# Fitting a minibinder to a GNAT acetyltransferase

This site on a bacterial GNAT-family acetyltransferase posed a mixed chemical problem. A strand offered backbone hydrogen bonds, while neighbouring helices set aromatic rings among charged side chains. A binder had to cover nonpolar surface without stranding polar groups away from water.

Target: MKKQVMNAEDIYKVLDLYINYYNKAEGSSWNEKTAYKRIHQVISMEDSFSLIVEDKTKTLGFAMGYFKQYDDIIGYTLEEIVIDHKFQNRGYGTELVKRLENYVKDMGASCVELKAVNDKMHDNFYGKIGYQDSSSFIDKVKWLD

Starting binder, 63 residues: VRILRPYGVLFELYREGGNYYLTIRFELPDDSDDDMSSEEDDDGMRRLFKAEPELREMLRQRR

This is the structural model for those sequences.
């Protein structure tokens, strides 16, 4: 085995990118333990597909998700996508999403599904690249005591 | 694992059971050397565009 793709060291490289993005840009409170758990959960799912983009030794971007089986099609559920802040204003976020769409389409997906942060910036970002609100489903939540 | 290196872009597709891991690594010139200076900082994306058809064919074969 030449390389174990997501060994602990590789996950920690992605953890830094993940934590810096969400804590700085979105005001989240991720730490290494909770972010590791989140990433490990997704990449361990059946039919998962993850993508790491590197420049030499630096991780520029990361995406993870899985192929979801429906009765008549296969979709791809995009669980997380993050880009190094140095590349966010150069269109690389858009390019990463578009290339991911092509790759999962080549692997058999008919659609890409995701949950976006509910604000105008994210709605504009995904709308410009062809995402729309689902007409078939909405999310429901019930807090438990 | 499958490894492709077209146009200086390394594609490494690793599969473990039902899980796929794709690494794309740009082998960009080091800007510390004057003879390797690139005036365009999207050179890796241009090489990726040229290299991507090989990757996409490989992915289609794994359906």
């Amino acid at each position: 085995m030449k390389k174990q793709v997501m060994n602990a060291e590789d996950i920690y490289k992605v953890l830094d990118l993940y934590i810096n993005y969400y804590n700085k840009a979105e005001g989240s409170s991720w730490n290494e333990k909770t972010a590791y758990k989140r990433i490990h959960q997704v990449i361990s799912m059946e039919d998962s597909f993850s993508l790491i983009v590197e420049d030499k030794t630096k991780t520029l971007g990361f995406a993870m998700g899985y192929f979801k089986q429906y009765d008549d099609i296969i979709g791809y559920t995009l669980e997380e996508i993050v880009i190094d802040h140095k590349f966010q204003n150069r269109g690389y976020g858009t390019e990463l999403v578009k290339r991911l769409e092509n790759y999962v389409k080549d692997m058999g997906a008919s659609c890409v599904e995701l949950k976006a942060v509910n604000d105008k910036m994210h709605d504009n970002f995904y709308g410009k690249i062809g995402y729309q609100d689902s007409s078939s489903f909405i999310d429901k939540v019930k807090w438990l005591d | 694992v499958r490894i492709l290196r077209p146009y200086g872009v390394l594609f490494e597709l690793y599969r473990e059971g039902g899980n796929y891991y794709l690494t794309i690594r740009f082998e960009l010139p080091d800007d510390s050397d004057d003879d390797m200076s690139s005036e365009e900082d999207d050179d890796g994306m241009r090489r990726l565009f040229k290299a991507e058809p090989e990757l996409r064919e490989m992915l289609r074969q794994r359906r």

All structures and outcomes here were computed, and no binding was measured. Each mutant was built on, and compared with, the best design so far, called the incumbent.

## 1. L22→V, R25→D, R63→I

Predicted affinity diminished with these changes. Binder L22 had rested against target F49, L51 and Y103, R25 had paired with target E54, and R63 had touched target D106 and M107. The mutant could not be placed reliably, and no single change could be blamed.

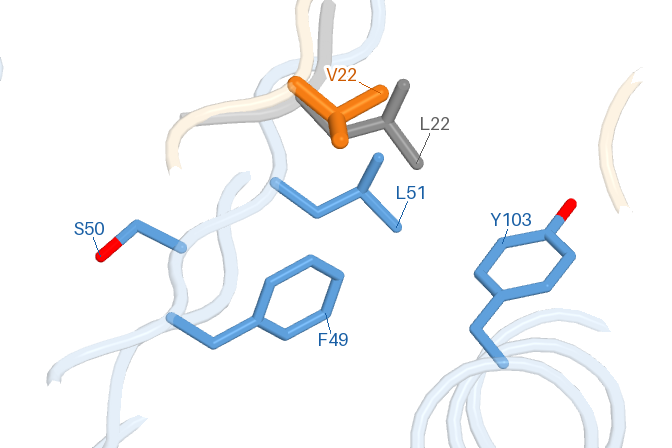
L22→V, with the old side chain gray, the new one orange, and target F49, S50, L51 and Y103 blue. Dashes in these pictures mark polar contacts in a single prediction; some don't hold up in repeat predictions, and the text doesn't count them.

## 2. L55→P

Of the incumbent and this mutant, the better predicted binder was the incumbent. Binder L55 had leaned on target Y103. The mutant's placement was uncertain, but proline lacks a backbone NH and probably disturbed the binder's helix.

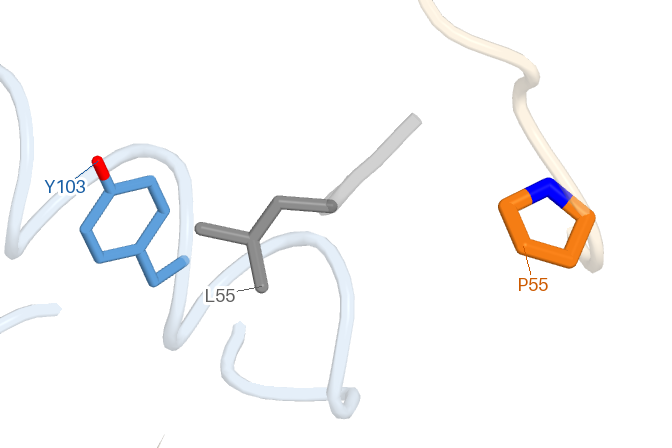
L55→P laid onto the earlier pose, beside target Y103.

## 3. Y21→Q

With this change, the binder was predicted to bind more tightly, and it became the incumbent. Tyrosine had covered target V5, M6 and I43, whereas glutamine lay against target I52. A slimmer side chain may have fitted more easily, though the contacts offered no clear explanation.

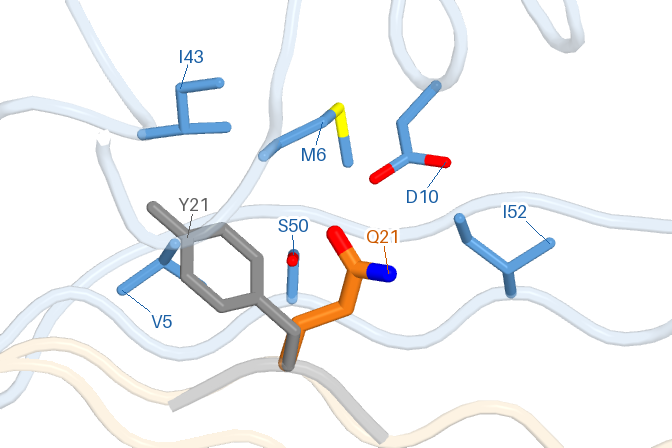
Y21→Q among target V5, M6, I43 and I52.

## 4. D41→L

After D41→L, modelled affinity was higher, and leucine was kept. Aspartate had touched target F87; leucine reached both F87 and Y92. Those rings probably preferred a hydrocarbon to a carboxylate, which is costly to strip of water. Elsewhere, binder D35 gained a salt bridge to target K58, while binder F26 lost its backbone bond to target K56.

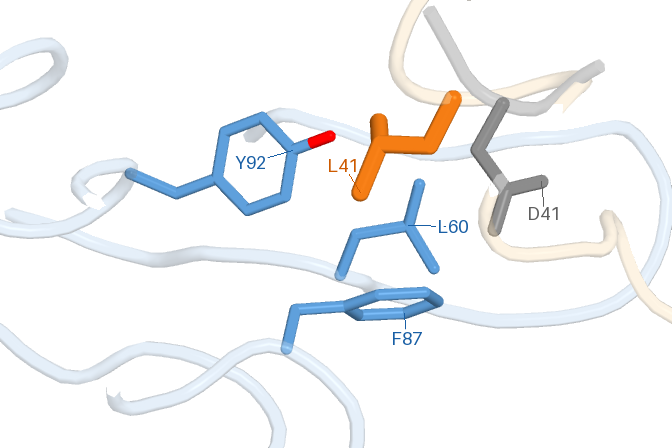
D41→L beside target L60, F87 and Y92.

## 5. S38→D

The predicted effect on binding was strongly favorable, and the change was carried forward. Serine had only grazed target F87, R90 and Y92. Aspartate formed a salt bridge with R90, and binder M36 gained a backbone hydrogen bond to target K86. The new charge pair likely put a nearly idle position to work.

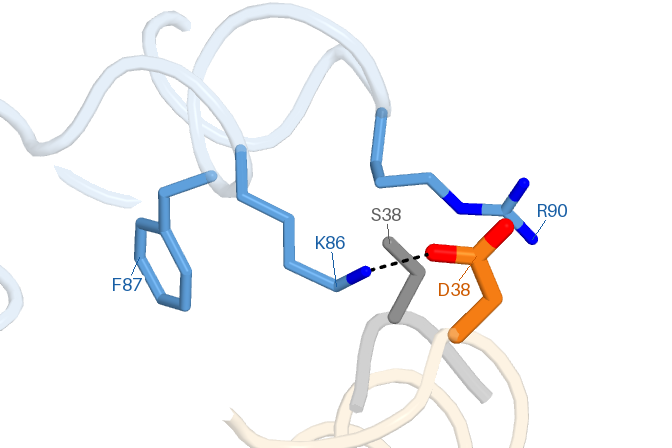
S38→D near target K86, F87 and R90.

## 6. L22→H

Computed affinity fell far below the incumbent's. Leucine had sat against target F49, L51 and Y103 while its backbone paired with target S50 and I52. No dependable complex emerged with histidine, whose rigid, polar ring presumably suited this nonpolar patch poorly.

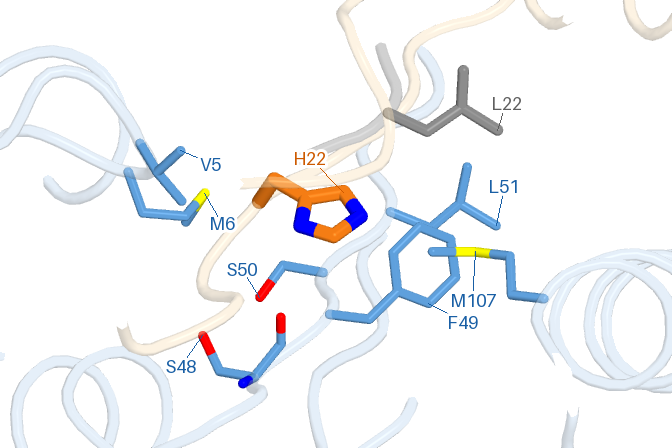
L22→H laid onto the earlier pose, near target F49, S50 and L51.

## 7. L22→M, F49→D, R56→H

Between the two designs, the incumbent was the better predicted binder. Binder M22 preserved leucine's contacts, and binder D49 formed a salt bridge with target R99, which phenylalanine had merely touched. Binder H56 offered target D106 a hydrogen bond in place of arginine's salt bridge. That exchange may have been costly, but it was not tested alone.

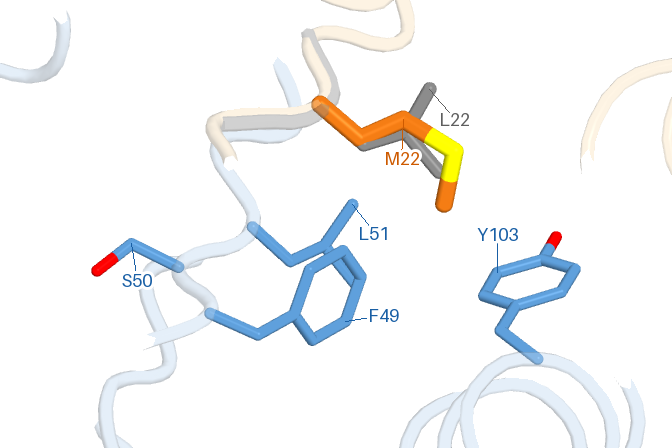
L22→M against target F49, L51 and Y103.

## 8. Y20→R

Carrying Y20→R, the binder was expected to bind far more loosely. Tyrosine had lain against target F49 and M107, its backbone bonded to target S48 and S50. The mutant had no trustworthy placement; a charge on this hydrophobic surface may have unsettled the strand pairing.

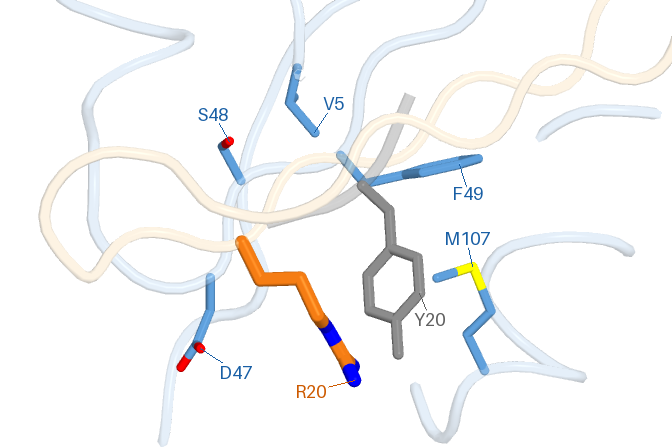
Y20→R laid onto the earlier pose, near target S48, F49 and M107.

## 9. I24→Y, L41→M, E52→Q

After these changes, predicted affinity was much lower. Binder I24 had contacted target L51 and Y103, L41 had met target K86, F87 and Y92, and E52 had bonded to target R99 and Y103. Crowding by tyrosine or loss of glutamate's charge was plausible, but the mutant's position was too uncertain to say.

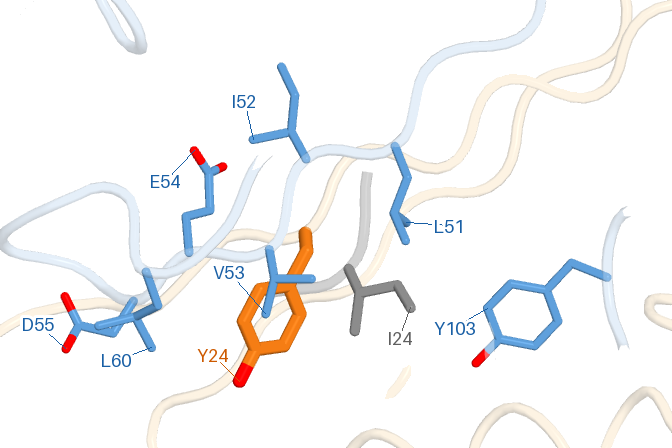
I24→Y laid onto the earlier pose, near target L51, V53 and Y103.

## 10. M45→F

The computed verdict on binding was strongly unfavorable. Methionine had touched target F87 and Y92, but phenylalanine kept only Y92. A flexible chain apparently fitted these rings better than another ring did, so hydrophobicity alone seemed insufficient.

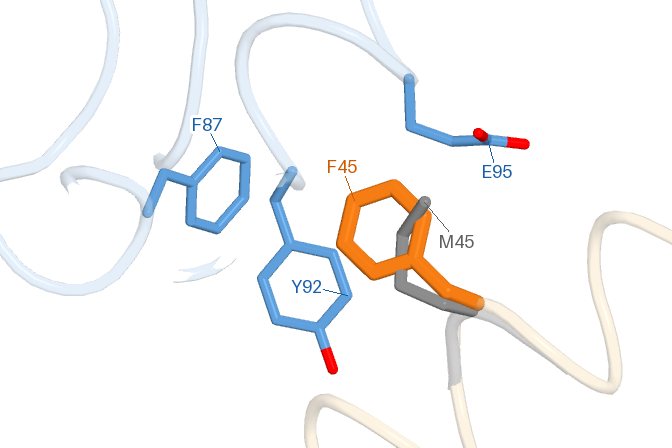
M45→F beside target F87, Y92 and E95.

## 11. R15→L, R25→L, M45→Q

Modelled affinity dropped sharply against the incumbent. Binder R15 had only brushed target V5, but R25 had formed a salt bridge with target E54, and binder M45 had covered target F87 and Y92. The latter two changes were likelier causes, although no reliable complex was available to check.

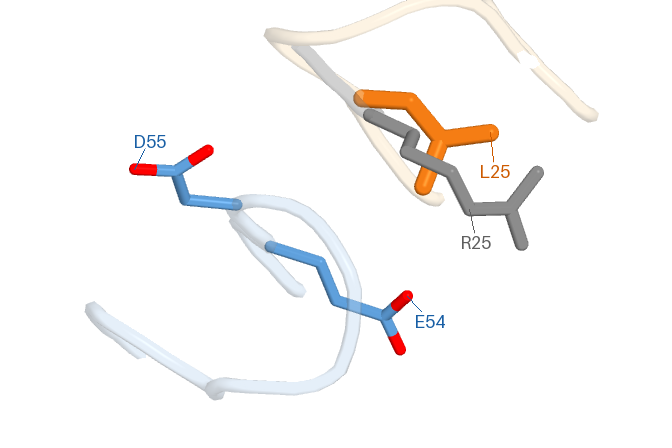
R25→L beside target E54 and D55.

## 12. R15→E, F49→D, R62→V

Of the two designs, the mutant was the better predicted binder, and all three changes were kept. Binder E15, like arginine, hardly reached target V5, while binder D49 again paired with target R99. Binder V62 still touched target M107 but lost the hydrogen bond to its backbone; binder R63 gained one. F49→D had also appeared in a losing mutant, so its own contribution remained unresolved.

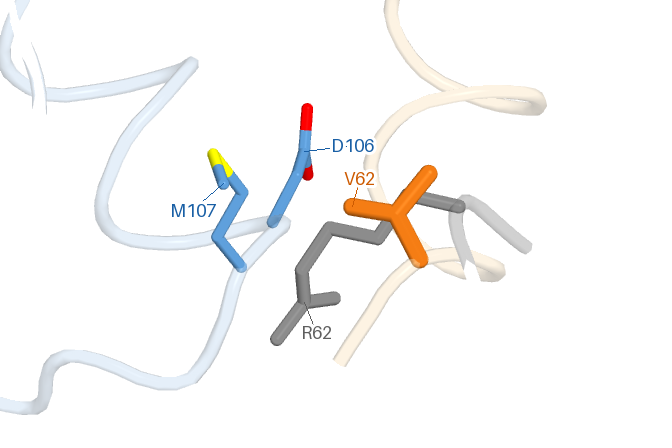
R62→V near target D106 and M107.

## 13. Y14→P

With proline in place, the binder was predicted to hold the target more loosely. Tyrosine's contact with target K3 nearly vanished, and binder E16 lost its hydrogen bond to the backbone of target V5. Proline probably distorted the strand carrying both binder residues.

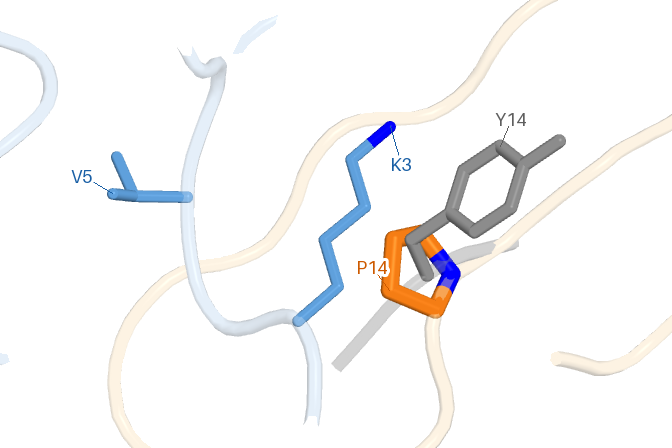
Y14→P near target K3 and V5.

## 14. R60→A

After R60→A, computed affinity was about the same, and the incumbent stayed. Arginine had formed a salt bridge with target D106, which alanine scarcely reached. The bridge may have been dispensable because binder R56 already paired with that carboxylate.

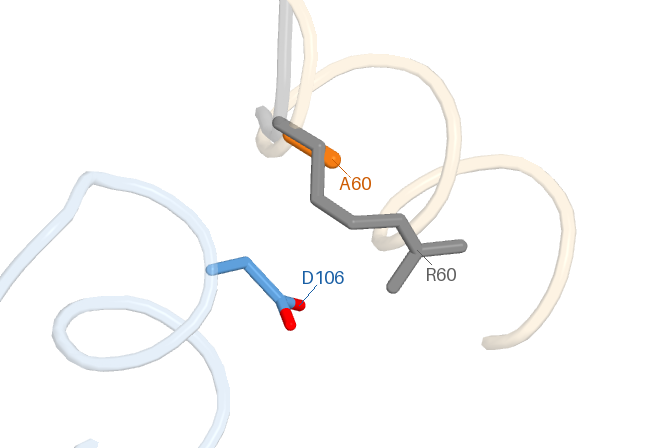
R60→A beside target D106.

## 15. L55→V

This change was predicted to be unfavorable for binding. Both side chains touched target Y103, so that contact did not explain the result. Valine is shorter and branches near the backbone, which suits helices poorly; like proline, it may have compromised the binder's helix.

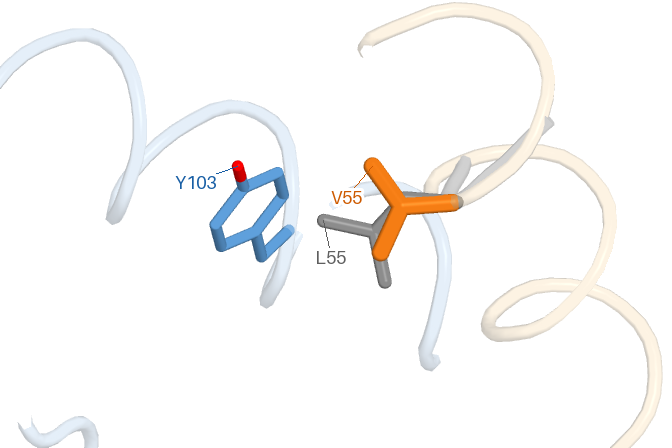
L55→V against target Y103.

## 16. M36→D, L41→I, R56→E

Expected affinity declined relative to the incumbent. Binder I41 retained contact with target F87 and Y92. However, binder D36 put an acid beside target D55, where methionine had rested, and binder E56 faced target D106 with like charge instead of a salt bridge. Repulsion was a reasonable inference, though no change was isolated.

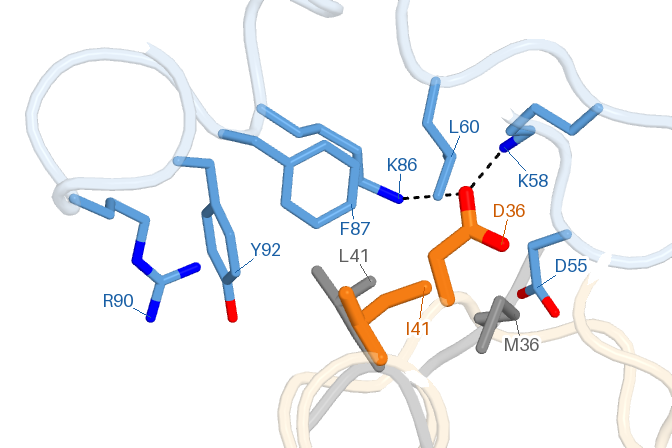
L41→I and M36→D among target D55, K86, F87 and Y92.

## 17. S37→Y, L41→W, D42→L

The better modelled binder of this pair was the incumbent. Binder Y37 reached target K86 and F87, where serine had made little contact, and binder W41 traded target K86 for L60. Binder L42 lost aspartate's salt bridge to target R90 and hydrogen bond to target Y92. The added bulk may not have repaid those losses.

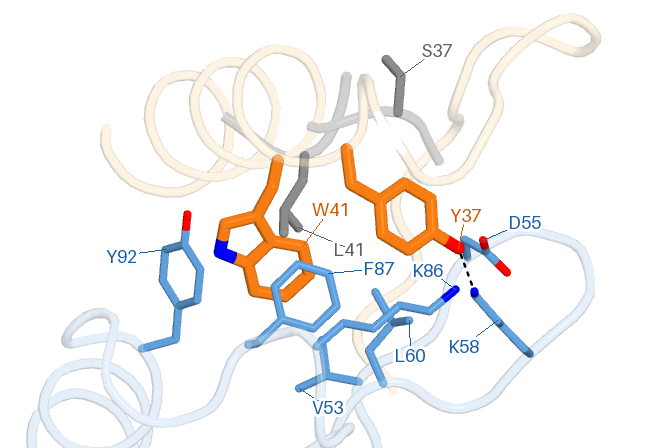
L41→W and S37→Y among target L60, K86, F87 and Y92.

## 18. R63→Y

Once R63→Y was made, predicted binding was looser. Arginine had touched target F67 and hydrogen-bonded to the backbone of target M107. Tyrosine lay against target I74, M107 and G108 without that bond. Binder N19 also lost hydrogen bonds to the backbone of target D47 and S48, so the cost may have been distributed.

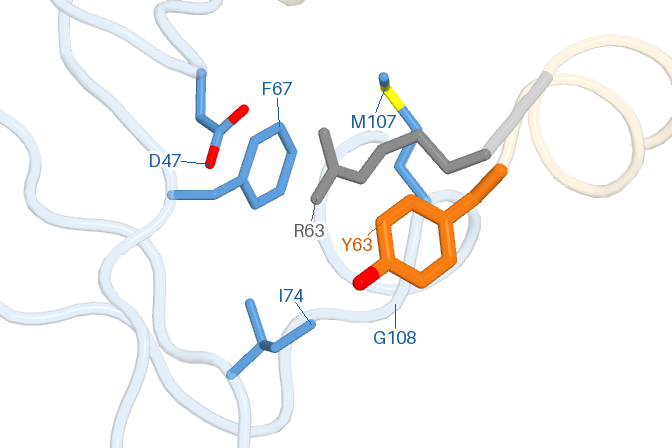
R63→Y near target F67, I74, M107 and G108.

## What the target favored

Mutant 12 was the best design overall, with far better predicted binding than the start. It carried R15→E, Y21→Q, S38→D, D41→L, F49→D and R62→V.

Final binder: VRILRPYGVLFELYEEGGNYQLTIRFELPDDSDDDMSDEELDDGMRRLDKAEPELREMLRQVR

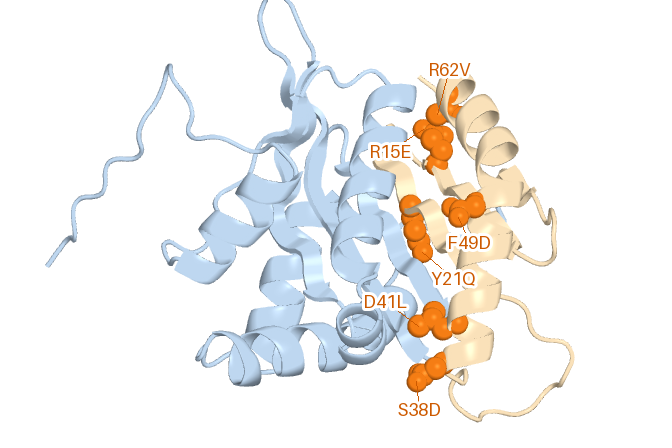
The final complex, with the target pale blue, the binder pale orange, and side chains differing from the start as orange spheres.

The predictions favored a binder strand paired with target S48 through E54, with hydrophobic binder Y20, L22 and I24 covering target F49, L51, Y103 and M107. Glutamine was preferred to tyrosine at binder position 21. On the binder's helix, they favored L41 and flexible M45 against target F87 and Y92, and L55 against target Y103.

Around these patches, the predictions favored complementary charges, most clearly binder D38 opposite target R90. The best design also paired binder D42 with target R90, D49 and E52 with target R99, R25 with target E54, and R56 with target D106, though none was tested alone. Arginine was preferred to tyrosine at binder position 63 but was dispensable at 60.

In the binder, the predictions disfavored proline at 14 or 55, valine at 55, arginine at 20, histidine at 22 and phenylalanine at 45. More tentatively, they disfavored acids facing target D55 or D106.